# Minibinder design against a Microvirga CopM family metallochaperone

The target was a CopM family metallochaperone from Microvirga, possibly a single domain of the full protein.

Target sequence: MKFSHFALYAMIAIQPAVAWAQGTHSGHSTPAQTAQTPNASSTQGYRLANEAMHRNMDIAFSGDADVDFVRSMIPHHQGAIDMAKVALQHSKDEQIRKWATDVIREQEREIAEMQGWLRKKGVQ

Starting binder sequence: SELSEDERYDRAADLAAGLIAEAVRLLGSGAEEGELDEVERKLEAVLKEELPEDMREEVEEALEEVRAAKAAM

Co-folded model of the target and the binder:
């Protein structure tokens, strides 16, 4: 179970810029208010990260609780990293930027450890 | 330092994770060229170490993005 970095980024980055620019395509009427447009861009980024995480966490469970935990947590951590990247693209708040940076650092390390554990386990 | 091979591997992975995070932080903030120069050099240096396979790929992508941002300055 290895995610190619191109395949993973392609799933997130394949989304055409048009879809991000159209983050207001919800079924709701969009008011003629202009002040909230930047939040729509970040909202689309968070939604895309969440949707990708949900898809990637939909794994076939093996019935081994340890293997299933690790296989599930890798895409979960990638989703958190993707959301942190969105936060760093949009936030000017020092605390938010610190938390997002810490999430990336910590969860990149954990993903690497989890992948190593699966390798040693010889995944069924 | 006289780190064991396992300790050196862990230290390189810790460093790489921090550099990936720092690169993403700088790219999201409109960083100064000097900040991008510094993180670029550190990313290049950590690629000389043995790294977990997927982490090496992430470092390479971060490096490519930093280089693209510098070129756009």
């Amino acid at each position: 179970m290895k995610f190619s970095h191109f395949a993973l980024y392609a799933m997130i980055a394949i989304q055409p810029a048009v879809a991000w620019a159209q983050g207001t395509h919800s079924g709701h009427s969009t008011p003629a208010q202009t002040a909230q447009t930047p939040n729509a861009s970040s909202t689309q980024g968070y939604r895309l990260a969440n949707e990708a995480m949900h898809r990637n966490m939909d794994i076939a469970f093996s019935g081994d609780a340890d293997v299933d935990f690790v296989r599930s947590m890798i895409p979960h951590h990638q989703g958190a990293i993707d959301m942190a990247k969105v936060a760093l693209q949009h936030s000017k708040d020092e605390q938010i930027r610190k938390w997002a940076t810490d999430v990336i650092r910590e969860q990149e390390r954990e993903i690497a450890e989890m992948q190593g554990w699966l390798r040693k386990k010889g995944v069924q | 330092s006289e780190l064991s091979e396992d300790e050196r591997y862990d230290r390189a992975a810790d460093l790489a994770a921090g550099l990936i995070a720092e690169a993403v932080r700088l790219l999201g903030s409109g960083a100064e060229e000097g900040e991008l120069d510094e993180v670029e050099r550190k990313l290049e240096a950590v690629l000389k170490e043995e790294l977990p396979e997927d982490m090496r790929e992430e470092v390479e992508e971060a490096l490519e993005e930093v280089r693209a941002a510098k070129a756009a300055m």

The site was a helical face of the target, running from K85, L88 and R97 past T101, I104, R105, E108 and R109 to A112 and Q115. The starting binder met it with helix 1, the start of helix 3 and the loop just before it. The binder was 73 residues long, and all residues numbered higher than that belong to the target. All structures and binding outcomes here were computed predictions, with nothing measured. Each mutant was built on and compared with the current lead, initially the starting binder.

Mutant 1. D54->E changed a helix 3 aspartate that lay against the target's Q115 and hydrogen-bonded to it. Binding to the target was predicted to be preserved. E54 still touched Q115 but traded the hydrogen bond for a salt bridge with R119, apparently an even exchange. D54 was retained.

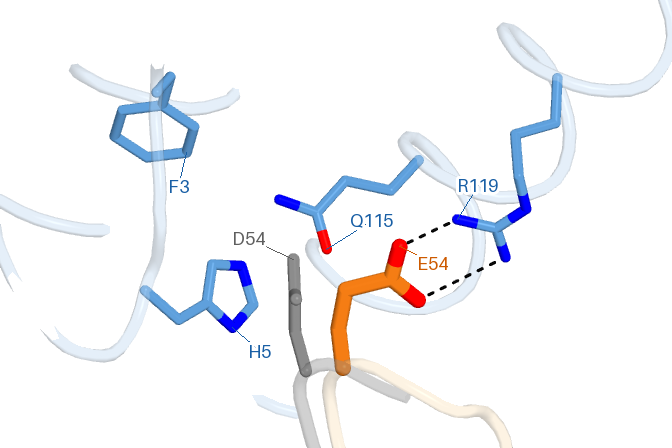
D54->E near target Q115 and R119, with the old side chain in gray, the new one in orange and target residues in blue. Only one of the repeated predictions is pictured each time, with dashes for its possible hydrogen bonds; only those that persist from model to model count as bonds in the text.

Mutant 2. A17->S + V24->Y + R25->Y + E58->N changed three helix 1 positions and one in helix 3. A17 had touched the target's R105 and R109, and V24 its K85, L88 and I104. R25 had touched L88 and T101 and made a backbone hydrogen bond to R97, while E58 sat near the like-charged E108. With these substitutions, predicted affinity increased. N58 hydrogen-bonded to Q78 and E108, S17 added contact with E108, Y24 rested on K85, and Y25 lay against R97 with the backbone bond intact. Elsewhere, binder D6 paired with K120, I20 reached I104 and M55 reached A112, while A13 left R109 and A21 left T101. Replacing a repulsion with hydrogen bonds at position 58 plausibly helped, although that substitution was not isolated. This mutant became the current lead.

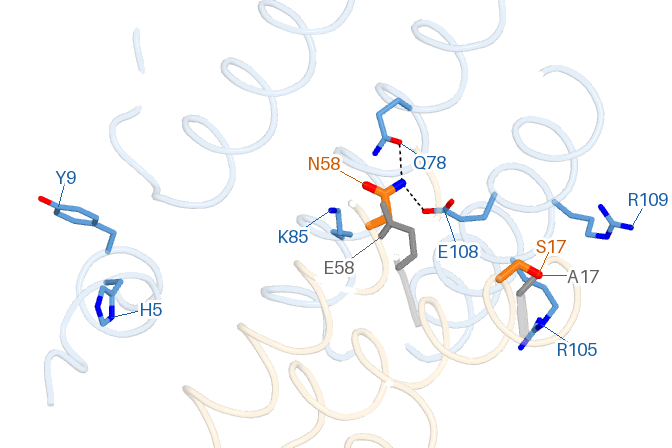
E58->N and A17->S, with target residues including Q78, R105, E108 and R109.

Mutant 3. In D6->E + D10->E + A21->L + P52->F, D6 had formed a salt bridge with the target's K120, and D10 had no stable partner. A21 had sat against I104 and R105, and loop residue P52 against A112 and Q115. The predicted effect on the interaction was strongly unfavorable. No reliable binding arrangement emerged. Leucine may have been too large for the space at position 21, but the four substitutions could not be separated, and all were dropped.

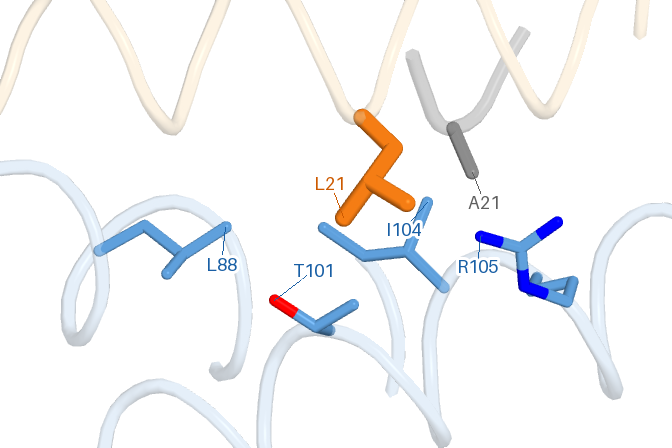
A21->L, with target L88, T101, I104 and R105.

Mutant 4. Y25->M replaced the tyrosine that lay along the target's R97 and bonded to it through the backbone. Modelled binding was essentially unchanged. M25 kept the backbone hydrogen bond, although the side-chain contact disappeared, as did the distant salt bridge from binder D6 to K120. The ring therefore seemed to contribute little. The current lead kept Y25.

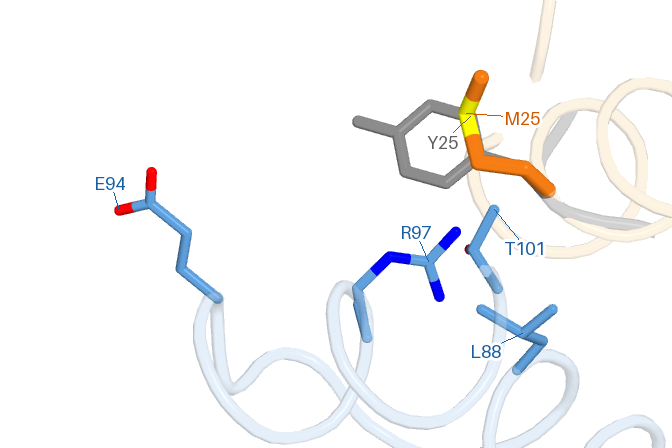
Y25->M, with target L88, E94, R97 and T101.

Mutant 5. D10->E + S17->A + S29->E + M55->Q altered two peripheral residues and two central ones. D10 had no stable partner and S29 only grazed the target's R97, whereas S17 touched R105, E108 and R109, and M55 touched E108 and A112. Affinity was expected to stay put. The binder shifted on the target, with A17 still against E108 and R109, Q55 only brushing its partners, and D6 parted from K120. E10 and E29 gained nothing. The contacts did not explain why these losses were tolerated, and no substitution was kept.

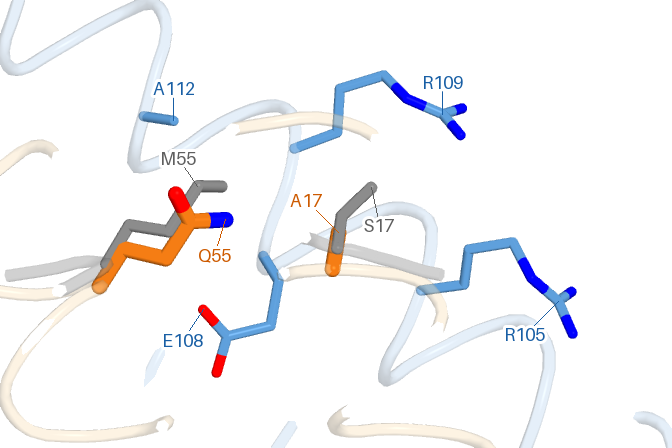
S17->A and M55->Q, with target R105, E108, R109 and A112.

Mutant 6. Y24->L replaced the helix 1 tyrosine resting on the target's K85. The computed effect was highly unfavorable. The complex could no longer be modelled with confidence. A flat ring can lie along the hydrocarbon stem of a lysine, and leucine may have fitted that surface poorly. Since valine had been accommodated in the starting binder, the problem was probably specific to leucine's shape or to the current lead's arrangement. Y24 stayed.

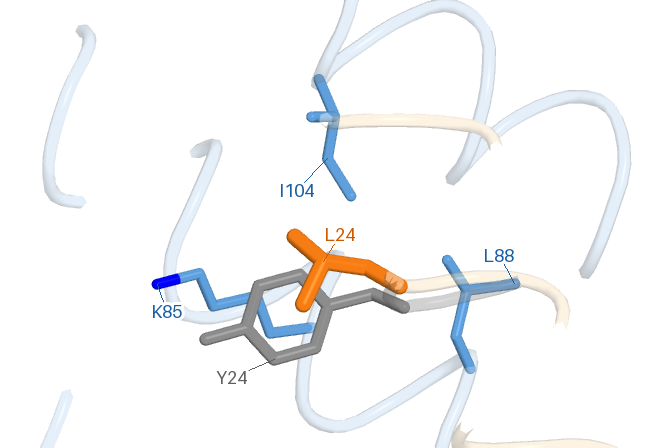
Y24->L, with target K85, L88 and I104.

Mutant 7. D54->P removed the aspartate that touched and hydrogen-bonded to the target's Q115. Binding was predicted to improve. P54 kept the contact without the hydrogen bond, and binder Y24 gained contact with I104. Proline is often well suited to the first turn of a helix, so it may have steadied helix 3 while offering a compact nonpolar surface. As with glutamate here, the hydrogen bond appeared dispensable. This mutant became the current lead.

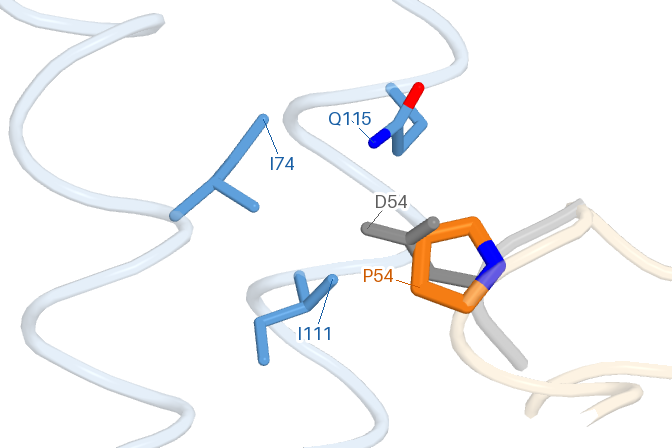
D54->P, with target I74, I111 and Q115.

Mutant 8. G18->E added a side chain where helix 1 had only skimmed the target's R105. Predicted affinity stayed about level. E18 lay against R105 and formed a salt bridge with it. Exposed ion pairs often gain little over the same charges solvated by water, which may explain the result. The substitution was not adopted in this round.

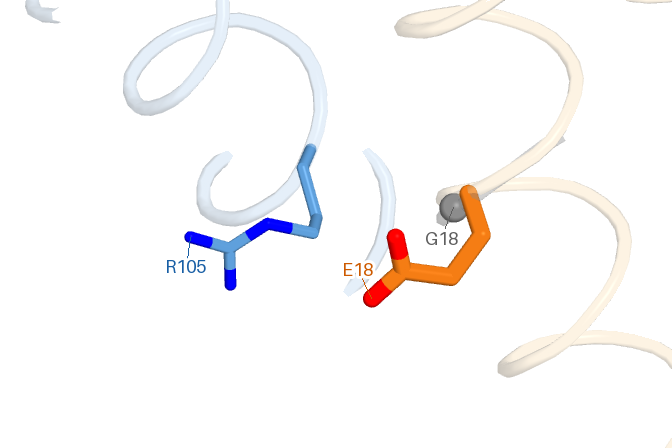
G18->E beside target R105.

Mutant 9. G28->I replaced a helix 1 glycine that made a backbone hydrogen bond to the target's R97. The modelled effect was severely unfavorable. No dependable docked structure was obtained. Glycine allows close approach and unusual backbone angles, and a bulky, beta-branched isoleucine could have interfered with either. G28 was retained.

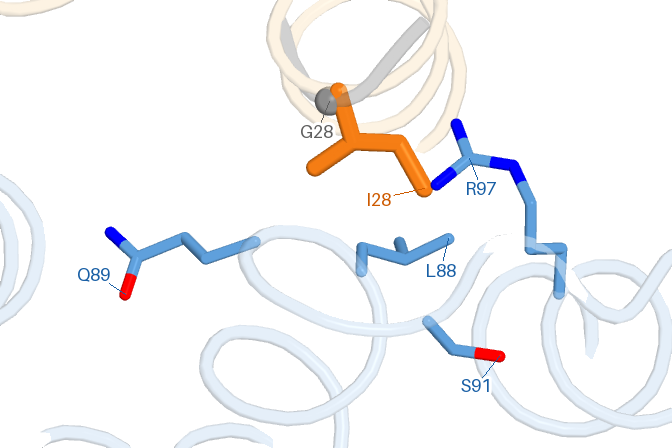
G28->I laid onto the earlier design's pose, with target L88, Q89, S91 and R97.

Mutant 10. G18->E + P52->L + E57->K combined the glycine near the target's R105, the loop proline touching A112 and Q115, and a helix 3 glutamate with no stable partner. Predicted binding was greatly improved. E18 again paired with R105, L52 lay against Q115, and K57 made no lasting contact. Binder P54 moved off Q115 and onto I74. Because G18->E alone had been neutral, the gain probably required one or both of the other substitutions, perhaps through seating the start of helix 3 on a more hydrophobic patch. All three were carried into the current lead.

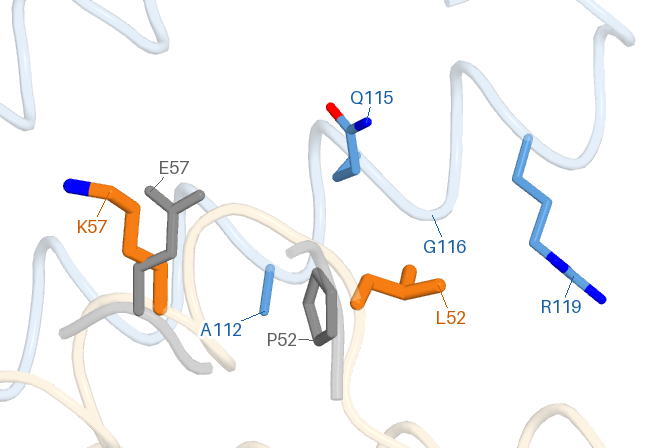
P52->L and E57->K, with target A112, Q115, G116 and R119.

Mutant 11. In E5->Y + A13->S + I20->T + E53->A, E5 had formed a salt bridge with the target's R119 and A13 had touched R109. I20 had covered I104 and E108, and E53 had grazed Q115. Computed affinity decreased sharply. Y5 touched R119 without charge pairing, S13 only brushed A112, T20 reached I104 but not E108, and A53 remained marginal. Binder Y9 left R119 for a hydrogen bond to the A112 backbone. The lost ion pair and reduced nonpolar contact may both have contributed. The set was discarded.

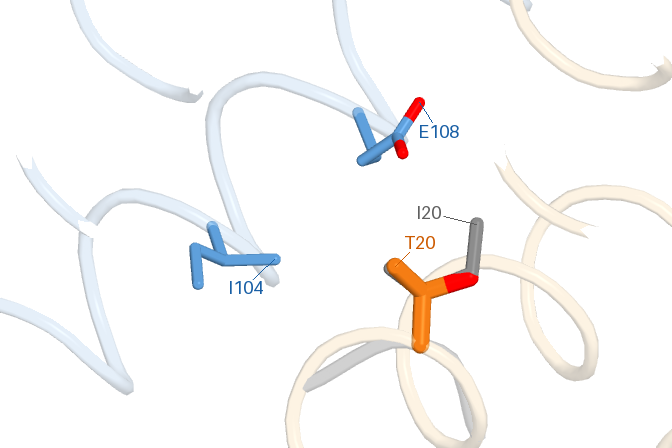
I20->T, with the old binder laid onto the new pose and target I104 and E108 shown.

Mutant 12. D14->Y + S17->E + I20->L + M55->H changed the middle of the interface. D14 had paired with the target's R109, S17 had touched R105, E108 and R109, I20 had touched I104 and E108, and M55 had touched E108 and A112. The prediction for this set was very unfavorable. Y14 found no stable partner and L20 lost I104, although H55 kept both neighbors. E17 hydrogen-bonded to the R109 backbone but placed an acid against E108. Binder E5, D6 and Y9 also lost their contacts with R119 and K120, suggesting that the start of helix 1 had loosened. The current lead was unchanged.

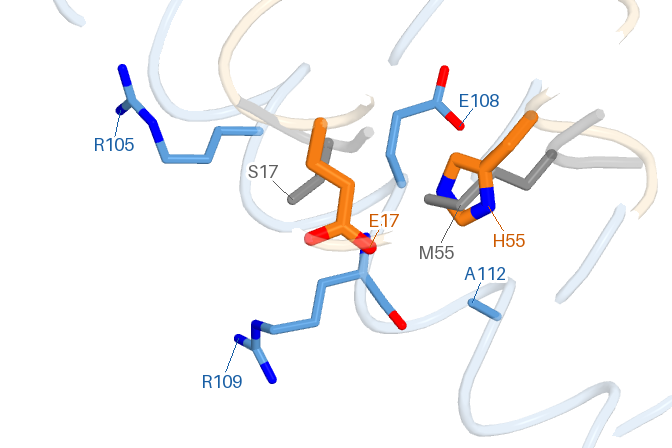
S17->E and M55->H, with target R105, E108, R109 and A112.

Mutant 13. Y9->N + D10->E + M55->A replaced the tyrosine against the target's R119, an aspartate that now paired with R109, and the methionine over E108 and A112. Binding was predicted to be badly impaired. None of the new residues held a contact. The salt bridges from binder E5 and D6 were also lost, as was the contact of P54 with I74. Shortening two large side chains probably removed support from both helices, though individual contributions were unresolved. None was kept.

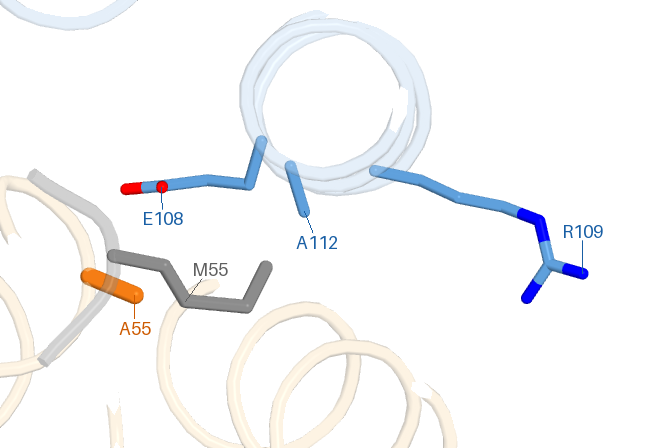
M55->A, with target E108, R109 and A112.

Mutant 14. S17->A removed the hydroxyl from the residue nestled among the target's R105, E108 and R109. Expected affinity held steady. A17 touched the same three residues, while the salt bridge from binder E61 to K85 disappeared. Small size seemed to matter more here than the hydroxyl. The current lead kept S17.

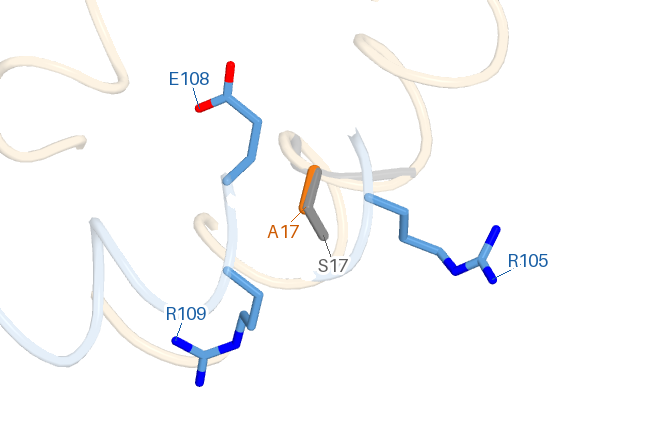
S17->A, with target R105, E108 and R109.

Mutant 15. In E18->D + A21->T + G28->D, E18 had paired with the target's R105, A21 had sat against I104 and R105, and G28 had bonded to R97 through the backbone. The predicted effect was strongly unfavorable. The binder could not be placed reliably. Enlarging residues 21 and 28 seemed a likelier cause than shortening residue 18, where even glycine had been tolerated. All three were dropped.

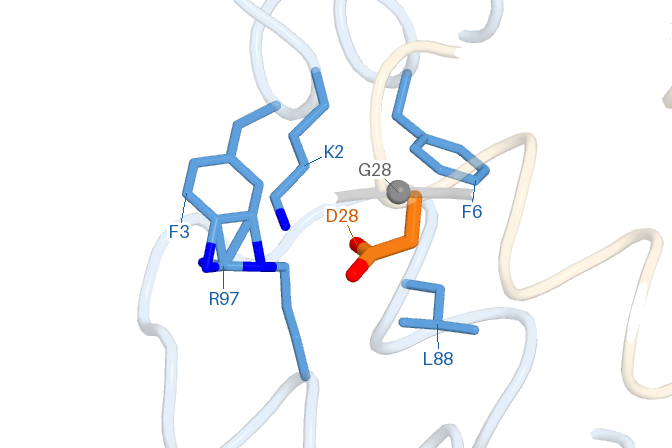
G28->D, with target residues including L88 and R97.

Mutant 16. A21->V added two methyl groups to the alanine facing the target's I104 and R105. Modelled binding was heavily impaired. V21 kept those contacts and gained T101, but binder S17, one turn away, lost R105, E108 and R109. Valine probably wedged the helix away from the target, consistent with the results for the mutants carrying leucine or threonine here. A21 stayed.

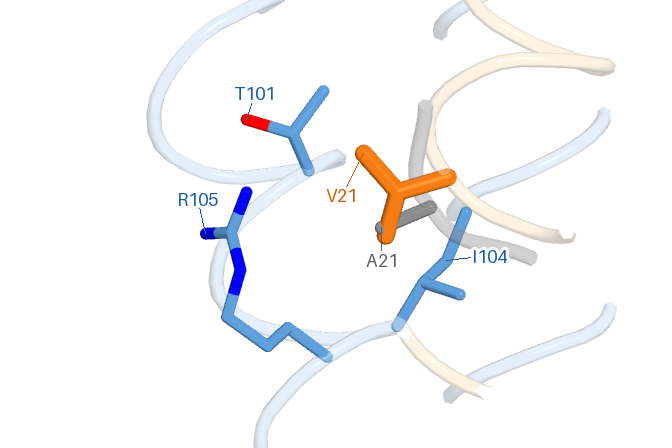
A21->V, with target T101, I104 and R105.

Mutant 17. D14->Y + E53->N + M55->R replaced the aspartate paired with the target's R109, the loop glutamate grazing Q115, and the methionine over E108 and A112. Predicted affinity decreased. The binder shifted, and R55 formed a salt bridge with E108, hydrogen-bonded to Q78 and Q115, and touched I111 and A112. Binder Y9 gained hydrogen bonds to the backbone of A112 and G116. However, Y14 only brushed R109, N53 had no partner, L52 left Q115, and P54 left I74 and I111. The new polar contacts apparently did not make up for those losses, and the set was not adopted.

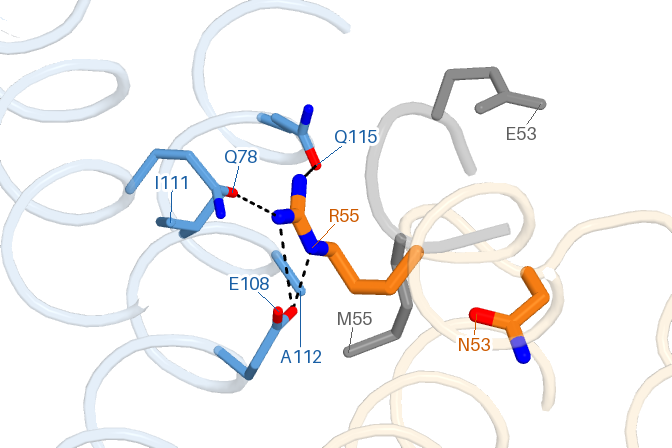
M55->R and E53->N, with the old binder laid onto the new pose and target Q78, E108, I111, A112 and Q115 shown.

The best design overall was mutant 10, carrying A17->S + G18->E + V24->Y + R25->Y + P52->L + D54->P + E57->K + E58->N. It had a confidently modelled interface and was predicted to bind far better than the starting binder.

Final binder sequence: SELSEDERYDRAADLASELIAEAYYLLGSGAEEGELDEVERKLEAVLKEELLEPMRKNVEEALEEVRAAKAAM

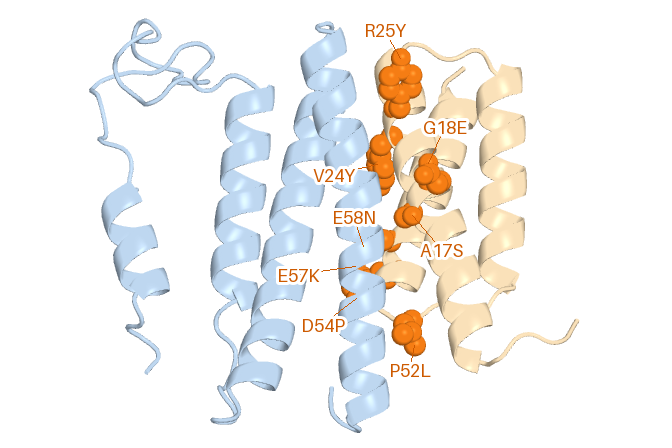
The final complex, with the target in pale blue, the binder in pale orange and side chains that differ from the start as orange spheres.

The predictions favored a binder whose helix 1 lay close to the target, with alanine at 21 against I104 and R105, serine or alanine at 17, and glycine at 28 by R97. Tyrosine suited position 24 over K85, and the best design kept I20 over I104 and E108, while position 25 accepted tyrosine or methionine. Around helix 3, the predictions favored proline at 54, which came to rest on I74 and I111, together with L52 against Q115, M55 over E108 and A112, and a neutral hydrogen-bonding N58 by Q78 and E108. Support for positions 20, 52, 55 and 58 came only from combined substitutions.

The target's basic residues were matched by binder acids: D10 and D14 at R109, E5 at R119 (alongside Y9), D6 at K120, E18 at R105 and E61 at K85. Adding one exposed salt bridge did not by itself raise predicted affinity. The clearest things to avoid were larger side chains at 21 or 28 and leucine at 24. Less certainly, the predictions also disfavored acids facing E108, removal of the acid at 14, and polar gains that came at the expense of close nonpolar contact.